# Reshaping a minibinder for a bacterial toxin

The target, a bacterial toxin or one domain of it: MRVVKETFGFDWDEGNREKPRSHGLTPEETEEAFFDENKVAFADWKHSAKEQRITLLGKTKKGRLLNITYMIRAKKIRIITARPINRKEVALYEKAA

The starting binder, 68 residues long: DELEEVEREARRRYGDPESKSMFEEGVPYIVFMEYRGREYVVLARVKDGRLRFEVFRSLDELLDYLEQ

Predicted structure:
């Protein structure tokens, strides 16, 4: 099982704790995707703000594919958004894995 | 050539120690990059602590490369 190198876990607070729930996801499910051996990352850094955001495509323990946008802040993973994967992203995940 | 220029630019933009810490070992990172008005797709991967960049002119080219 792989973990984001140099991170000290996940950064949850009042500002992001409820983000996953708007799509029927628990924070715990969102965290599971980061341990997917076949996860793939995207970075659209030509459109990013100064904080470099990364989008992860990863699978939960129950096999649900998620799209998660996050950043590394203070050596922790801060989840910005989380949602189920869409059809185009499924193809990208399957080809890149 | 042009792809070599883009690779050098990717190393300049993303290859410093601070940026390198954002790349997890063994995970493919597909970076959408613009250089001199054109879009490129860069595959960034860390293997054995070394960050490599491979440059493609499109996502389709990168995905074809990965499927071999």

The binder began with its first strand paired to the toxin's strand at A41 and A43. Binder residues Y14, M22, F23 and V31 met the toxin's W45, a binder loop reached the toxin's V3 and K39, and the binder's third helix lay against the toxin's L92, K95 and A96. Every structure and binding effect we will look at was computed, and none was measured.

Each design added mutations, always in the binder, to the best sequence so far, called the current lead.

## E24I, I30L and E34Y

The predicted complex was far weaker than the current lead's, with no reliable pose. In the binder's loop, E24 had formed a salt bridge with the toxin's K39, which isoleucine cannot do. On the first strand, I30 had paired with the toxin's A41 and A43, and E34 had touched its K46. Leucine favors strands less than isoleucine, another possible cost.

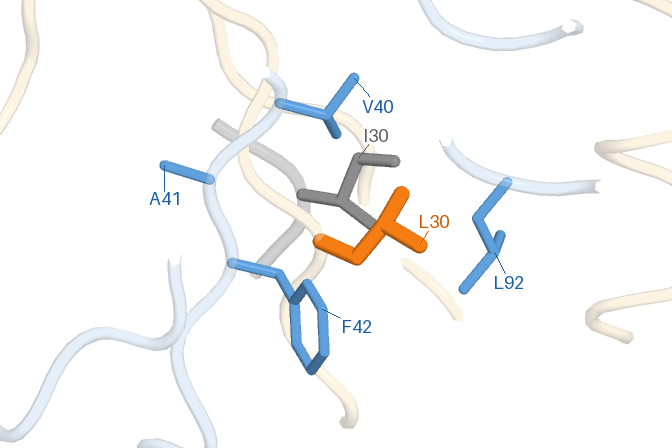
I30L near the toxin's V40, A41, F42 and L92, with the old side chain gray, the new one orange and toxin residues blue. Only one of the repeated predictions is pictured each time, with dashes for its possible hydrogen bonds; the description keeps to bonds found in a majority of the models.

## E24Q, G26M and E34A

These mutations produced much weaker predicted binding and no trustworthy placement. Glutamine kept E24's shape but removed the charge facing the toxin's K39, and alanine shortened the side chain beside its K46. G26 had no steady contact, though replacing glycine may have strained the loop.

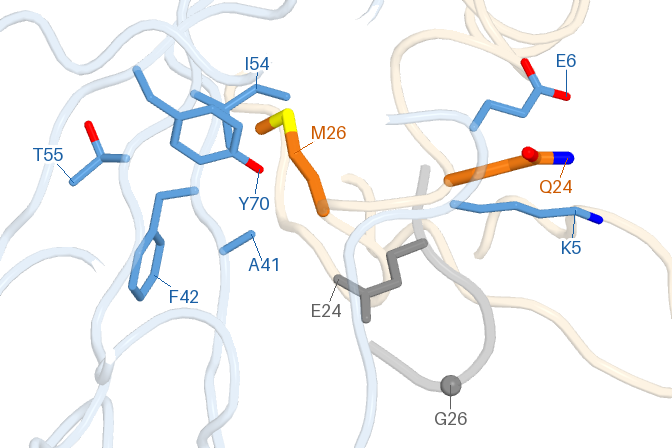
E24Q and G26M, overlaid on the lead's pose, near the toxin's K5, E6, F42 and I54.

## S21I, E34S and E67P

According to the prediction, this design bound far worse, and its position was uncertain. S21, in the second helix, had only grazed the toxin's E6. E34 had rested on the toxin's K46, and E67 had formed a salt bridge with its K95. Proline removed that charge and may have distorted the third helix's end.

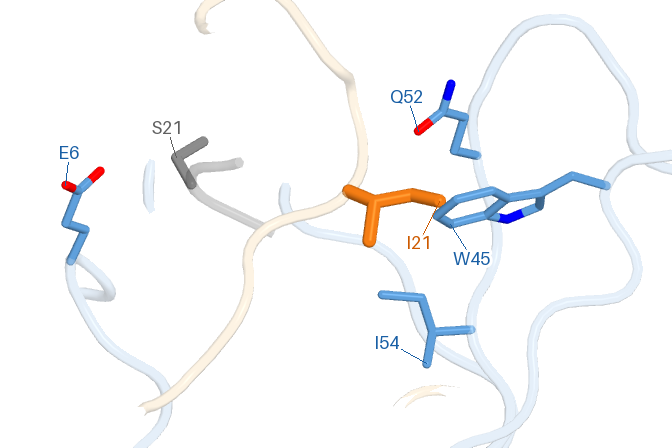
S21I, overlaid on the lead's pose, near the toxin's E6, W45, Q52 and I54.

## S21R, I30V and E67Q

Predicted affinity fell steeply, again without a dependable pose. Arginine added bulk at the rim, valine shortened the side chain that had lain against the toxin's F42, and glutamine removed the charge opposite its K95. Their effects could not be separated.

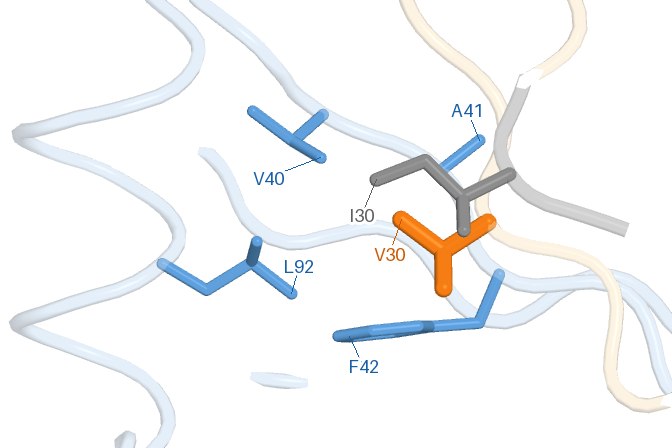
I30V near the toxin's V40, A41, F42 and L92.

## F23W, E24I and Y29V

The modelled complex was much less tight, and the binder could not be placed with confidence. Tryptophan enlarged the ring beside the toxin's W45, while valine removed the ring that had covered its A41 and I54. Crowding, a cavity or the loss of E24's charge could each have mattered.

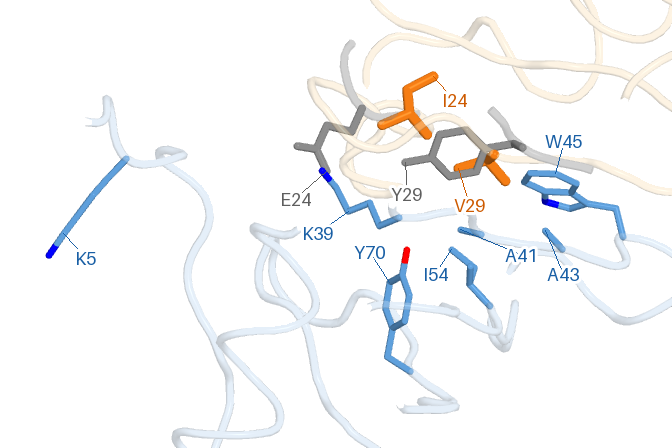
E24I and Y29V near the toxin's K39, A41, W45 and I54.

## S19I, V31I and L63M

The result was tighter predicted binding, and this design became the current lead. S19, in the second helix, had made no steady contact, whereas isoleucine reached the toxin's W45 and A49. I31 stayed against W45 with a slightly larger side chain. Flexible M63 kept leucine's contacts with the toxin's L92 and K95 and added A91. Together, they probably buried more nonpolar surface.

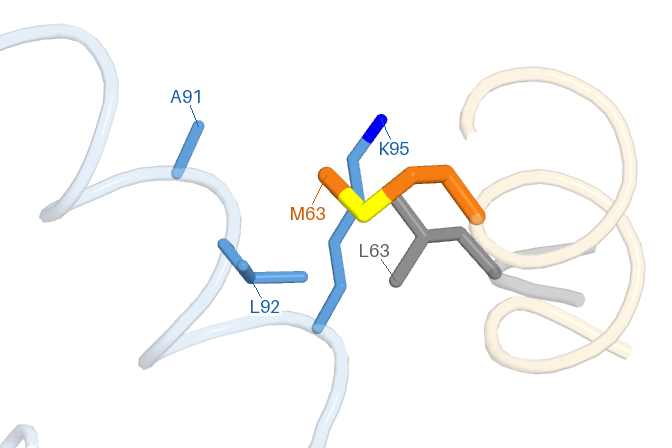
L63M near the toxin's A91, L92 and K95.

## F23Y, L66F and E67S

This design was predicted to bind better than the current lead, and replaced it. Y23 kept its ring against the toxin's W45 and added a hydrogen bond to it. F66 reached the toxin's L92 as well as K95 and A96, and S67 traded the salt bridge with K95 for a hydrogen bond. These changes apparently outweighed lost hydrogen bonds from the binder's R13 and Y14 to the toxin's backbone, and I19's lost contact with A49.

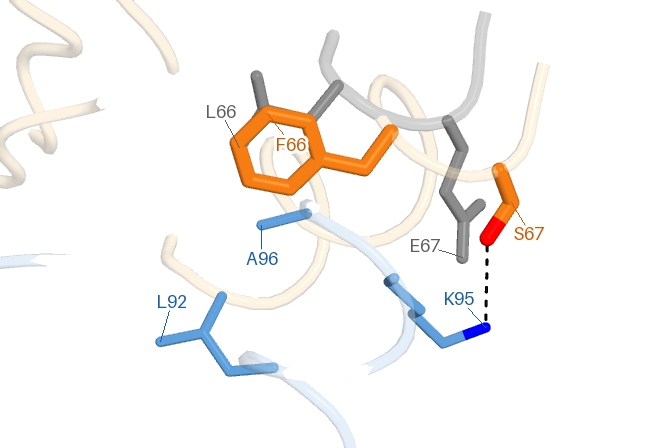
L66F and E67S near the toxin's L92, K95 and A96.

## Y23V, E25Q, P28F and F66E

Computed affinity dropped sharply, leaving no credible pose. Valine removed both the ring and the hydroxyl that had engaged the toxin's W45, and glutamate put a charge where F66 had covered its L92 and A96. P28 had touched the toxin's V40 and paired with A41, so replacing it may have loosened the approach to the strand. E25 had no steady partner.

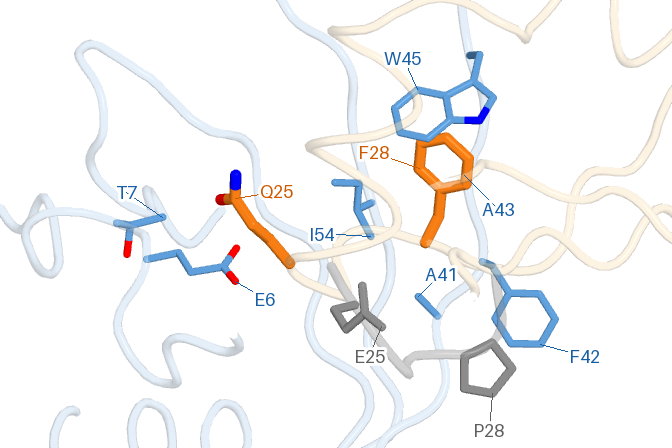
P28F and E25Q, overlaid on the lead's pose, near the toxin's E6, A41, F42 and W45.

## E24Y, F32L and F66M

The complex was predicted to be far looser, and its arrangement was unresolved. Tyrosine could not replace E24's salt bridge with the toxin's K39. The other mutations removed aromatic rings that had met the toxin's F42 and its helix around L92. The shared loss of charge at position 24 made a pattern with earlier designs, though never an isolated test.

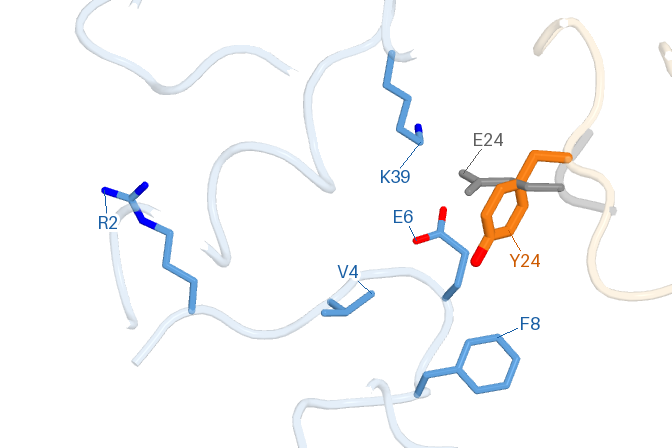
E24Y near the toxin's R2, V4, E6 and K39.

## I31Q, M63N and F66L

These mutations gave much weaker predicted binding. Q31 actually gained hydrogen bonds to the toxin's W45 and touched A43 and D44. But N63 lost the toxin's A91 and L92, and L66 retained only A96. The binder's F32 also left F42, and S67 lost its bond to K95. The new polar contacts probably could not repay the lost nonpolar packing.

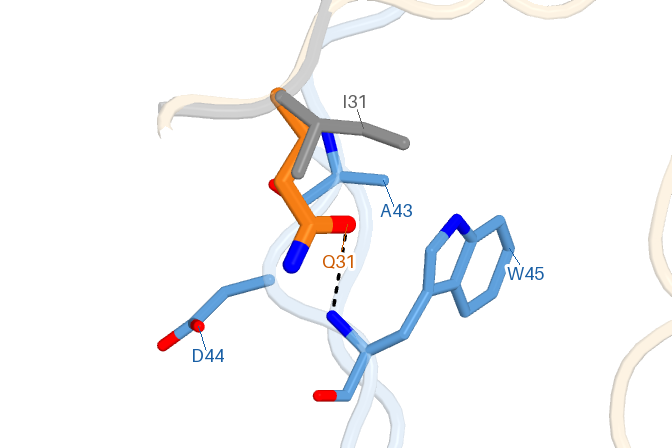
I31Q near the toxin's A43, D44 and W45.

## V27Q, P28Y, I30Y and M63F

In the prediction, this design bound far worse and found no convincing pose. Polar glutamine replaced the valine against the toxin's K39. Aromatic rings arrived where P28 had met the toxin's V40, I30 its F42 and L92, and M63 its helix. That bulk may have obstructed the strand pairing.

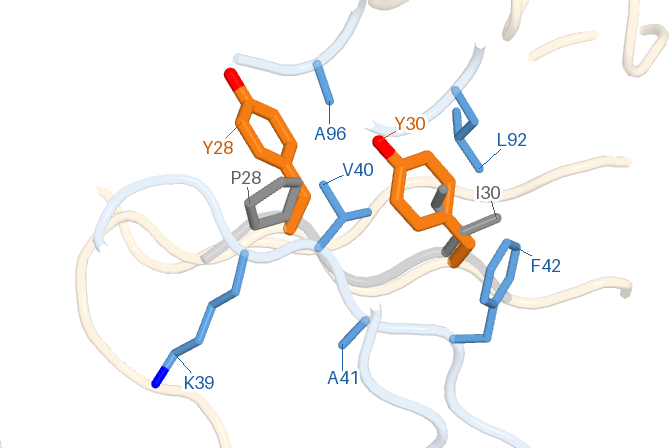
I30Y and P28Y, overlaid on the lead's pose, near the toxin's V40, A41, F42 and L92.

## G15S, M22Y, F32P and F66L

Predicted affinity rose, making this the current lead. M22 had touched the toxin's W45 and Q52. Tyrosine kept both, reached I54 and I72, and hydrogen-bonded to Q52's backbone, a good match for a ring with a polar tip. P32 touched the toxin's D44 instead of F42, and L66, the starting residue restored, gave up L92.

S15 made no steady contact, yet its binder neighbors R13, Y14 and D16 now engaged the toxin's H47, with R13 and D16 forming hydrogen bonds. Either that patch or Y22 could explain the gain.

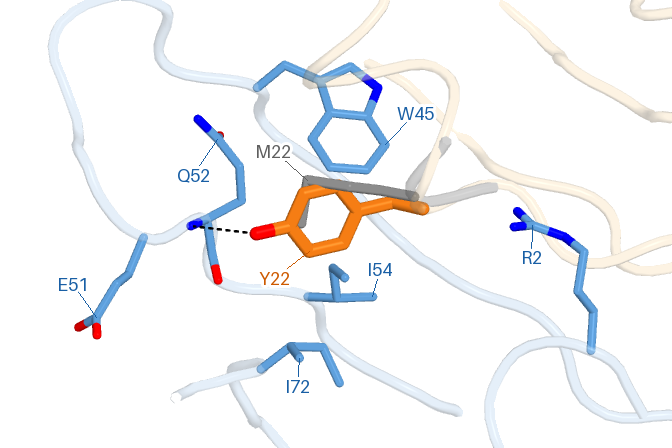
M22Y near the toxin's W45, Q52, I54 and I72.

## R13H, I19L and I31L

The modelled complex was far weaker than the current lead's. H13 bonded to the backbone of the toxin's W45 instead of to H47, and L19 exchanged H47 for Q52. L31 kept W45 and added A43. The binder's Y14 and D16 also let go of H47, and Y22 lost its bond to Q52. Even conservative swaps may have shifted this closely fitted region.

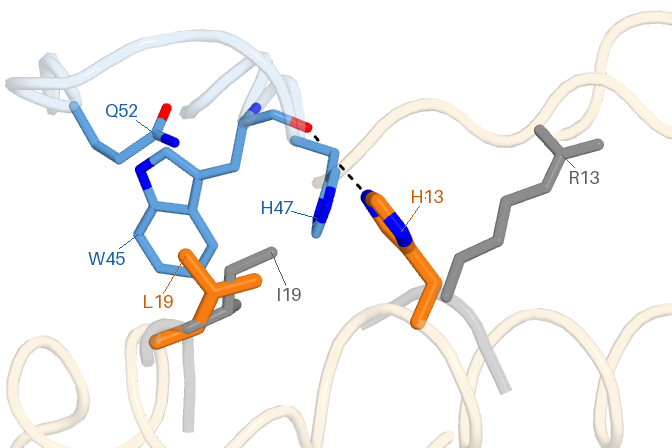
I19L and R13H near the toxin's W45, H47 and Q52.

## I19M, K20R and P28M

What followed was much weaker predicted binding. M19 held the toxin's W45 but not H47, which also lost the binder's R13, Y14 and D16. M28 preserved the backbone bond to the toxin's A41 while trading V40 for A96. Position 20 had no steady contact either way. Losing H47 again looked the likeliest cost.

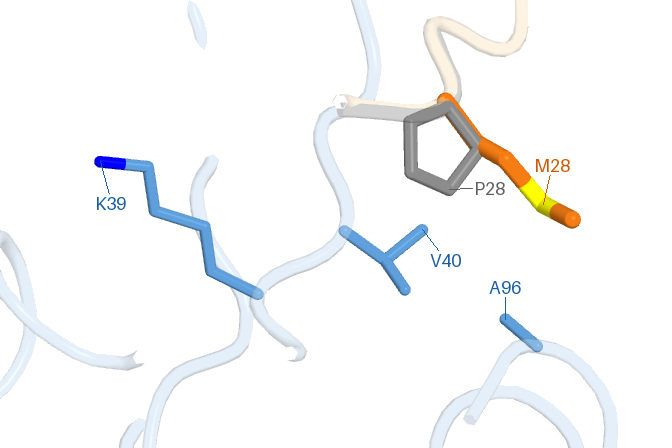
P28M near the toxin's K39, V40 and A96.

## Y14M, E18V, I19D and E24D

This design was predicted to bind far worse. M14 kept the toxin's W45 but lost H47, and charged D19 lost both. V18 gave up only glancing contacts. The shorter D24 kept its charge but left the toxin's K39 for V4 and K5. Other binder residues gained packing on W45, but Y22 left it and the hydrogen bonds to H47 vanished, suggesting a poorer fit around that loop.

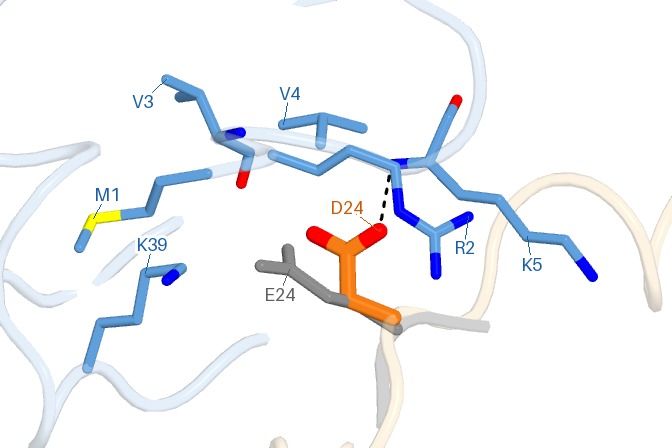
E24D near the toxin's V3, V4, K5 and K39.

## E18A, I31P and L59F

Expected affinity fell a long way, with no reliable pose. E18 had only brushed the toxin's A49 and K50, and L59, in the third helix, its K88 and L92. I31 had sat against W45. Proline there removed a backbone hydrogen-bond donor and may have disrupted the strand, although proline had been accommodated next door at 32.

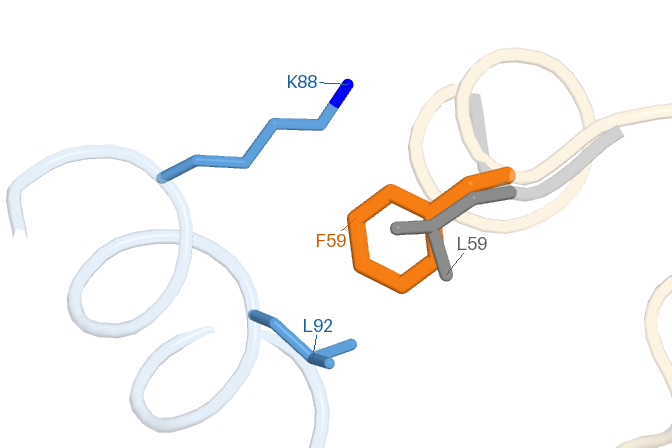
L59F, overlaid on the lead's pose, near the toxin's K88 and L92.

## E24Q, I30V, I31R and L62I

The predicted complex was much less tight, and its geometry was uncertain. Q24 removed the charge facing the toxin's K39, V30 offered less surface to F42 and L92, and R31 replaced a nonpolar contact with W45 with a long, charged side chain. L62 had scarcely reached L92. Several plausible costs thus came together.

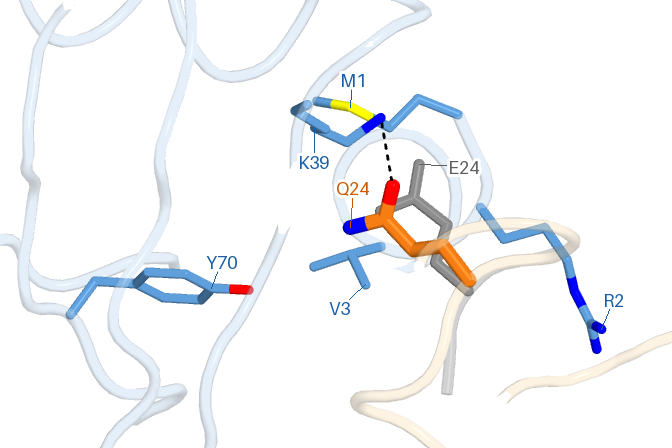
E24Q near the toxin's R2, V3 and K39.

## K20Y, I31L, L66F and S67R

These mutations produced weaker predicted binding, though the drop was not severe. Y20, like lysine, found no steady partner. L31 added the toxin's A43, and F66 regained its L92, but the binder's I19 lost H47. R67 replaced serine's hydrogen bond to the toxin's K95 with a nearby positive charge, so repulsion may have contributed.

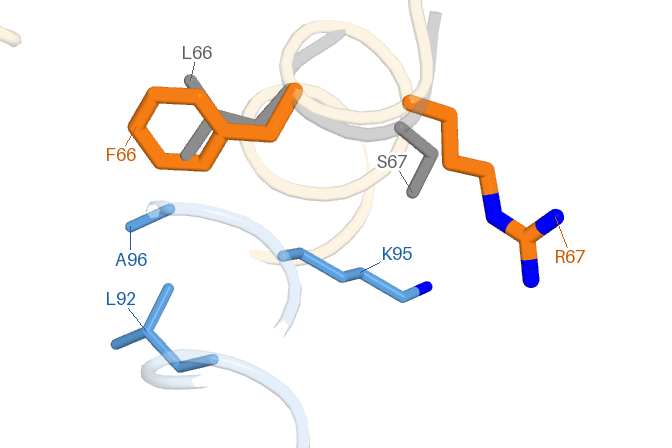
L66F and S67R near the toxin's L92, K95 and A96.

## What this toxin wants from a binder

The best design was the lead made with G15S, M22Y, F32P and F66L: DELEEVEREARRRYSDPEIKSYYEEGVPYIIPMEYRGREYVVLARVKDGRLRFEVFRSLDELMDYLSQ

Relative to the start, it carried G15S, S19I, M22Y, F23Y, V31I, F32P, L63M and E67S. It was predicted to bind far better, with a confidently modelled interface.

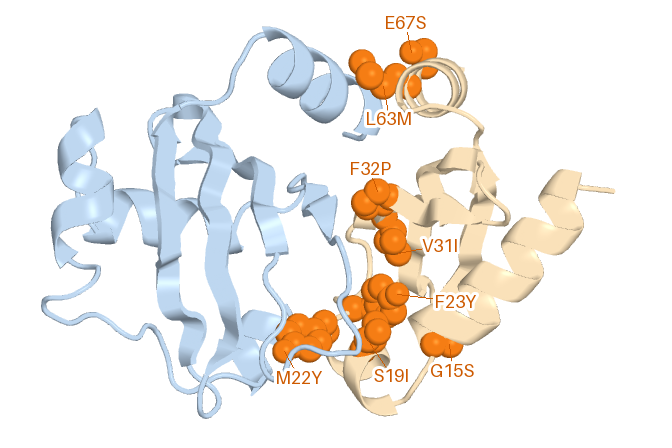
The final complex, with the toxin pale blue, the binder pale orange and side chains that differ from the start as orange spheres.

Because mutations always came in groups, the lessons remain inferences. The predictions favored surrounding the toxin's W45 with aromatic and branched nonpolar side chains: the binder's Y14, I19, Y22, Y23 and I31. Tyrosine offered both packing and hydrogen bonds at 22 and 23, while R13, Y14, D16 and I19 held the toxin's H47.

They also favored keeping P28 and I30 paired with the toxin's strand, and glutamate at 24 facing its K39. Against the toxin's helix, they favored nonpolar M63, leucine or phenylalanine at 66, and small, polar S67 beside K95.

The predictions disfavored designs that replaced E24, I30 or I31, loosened the hold on H47, put polar side chains at 63 or 66, or set a positive charge beside the toxin's K95.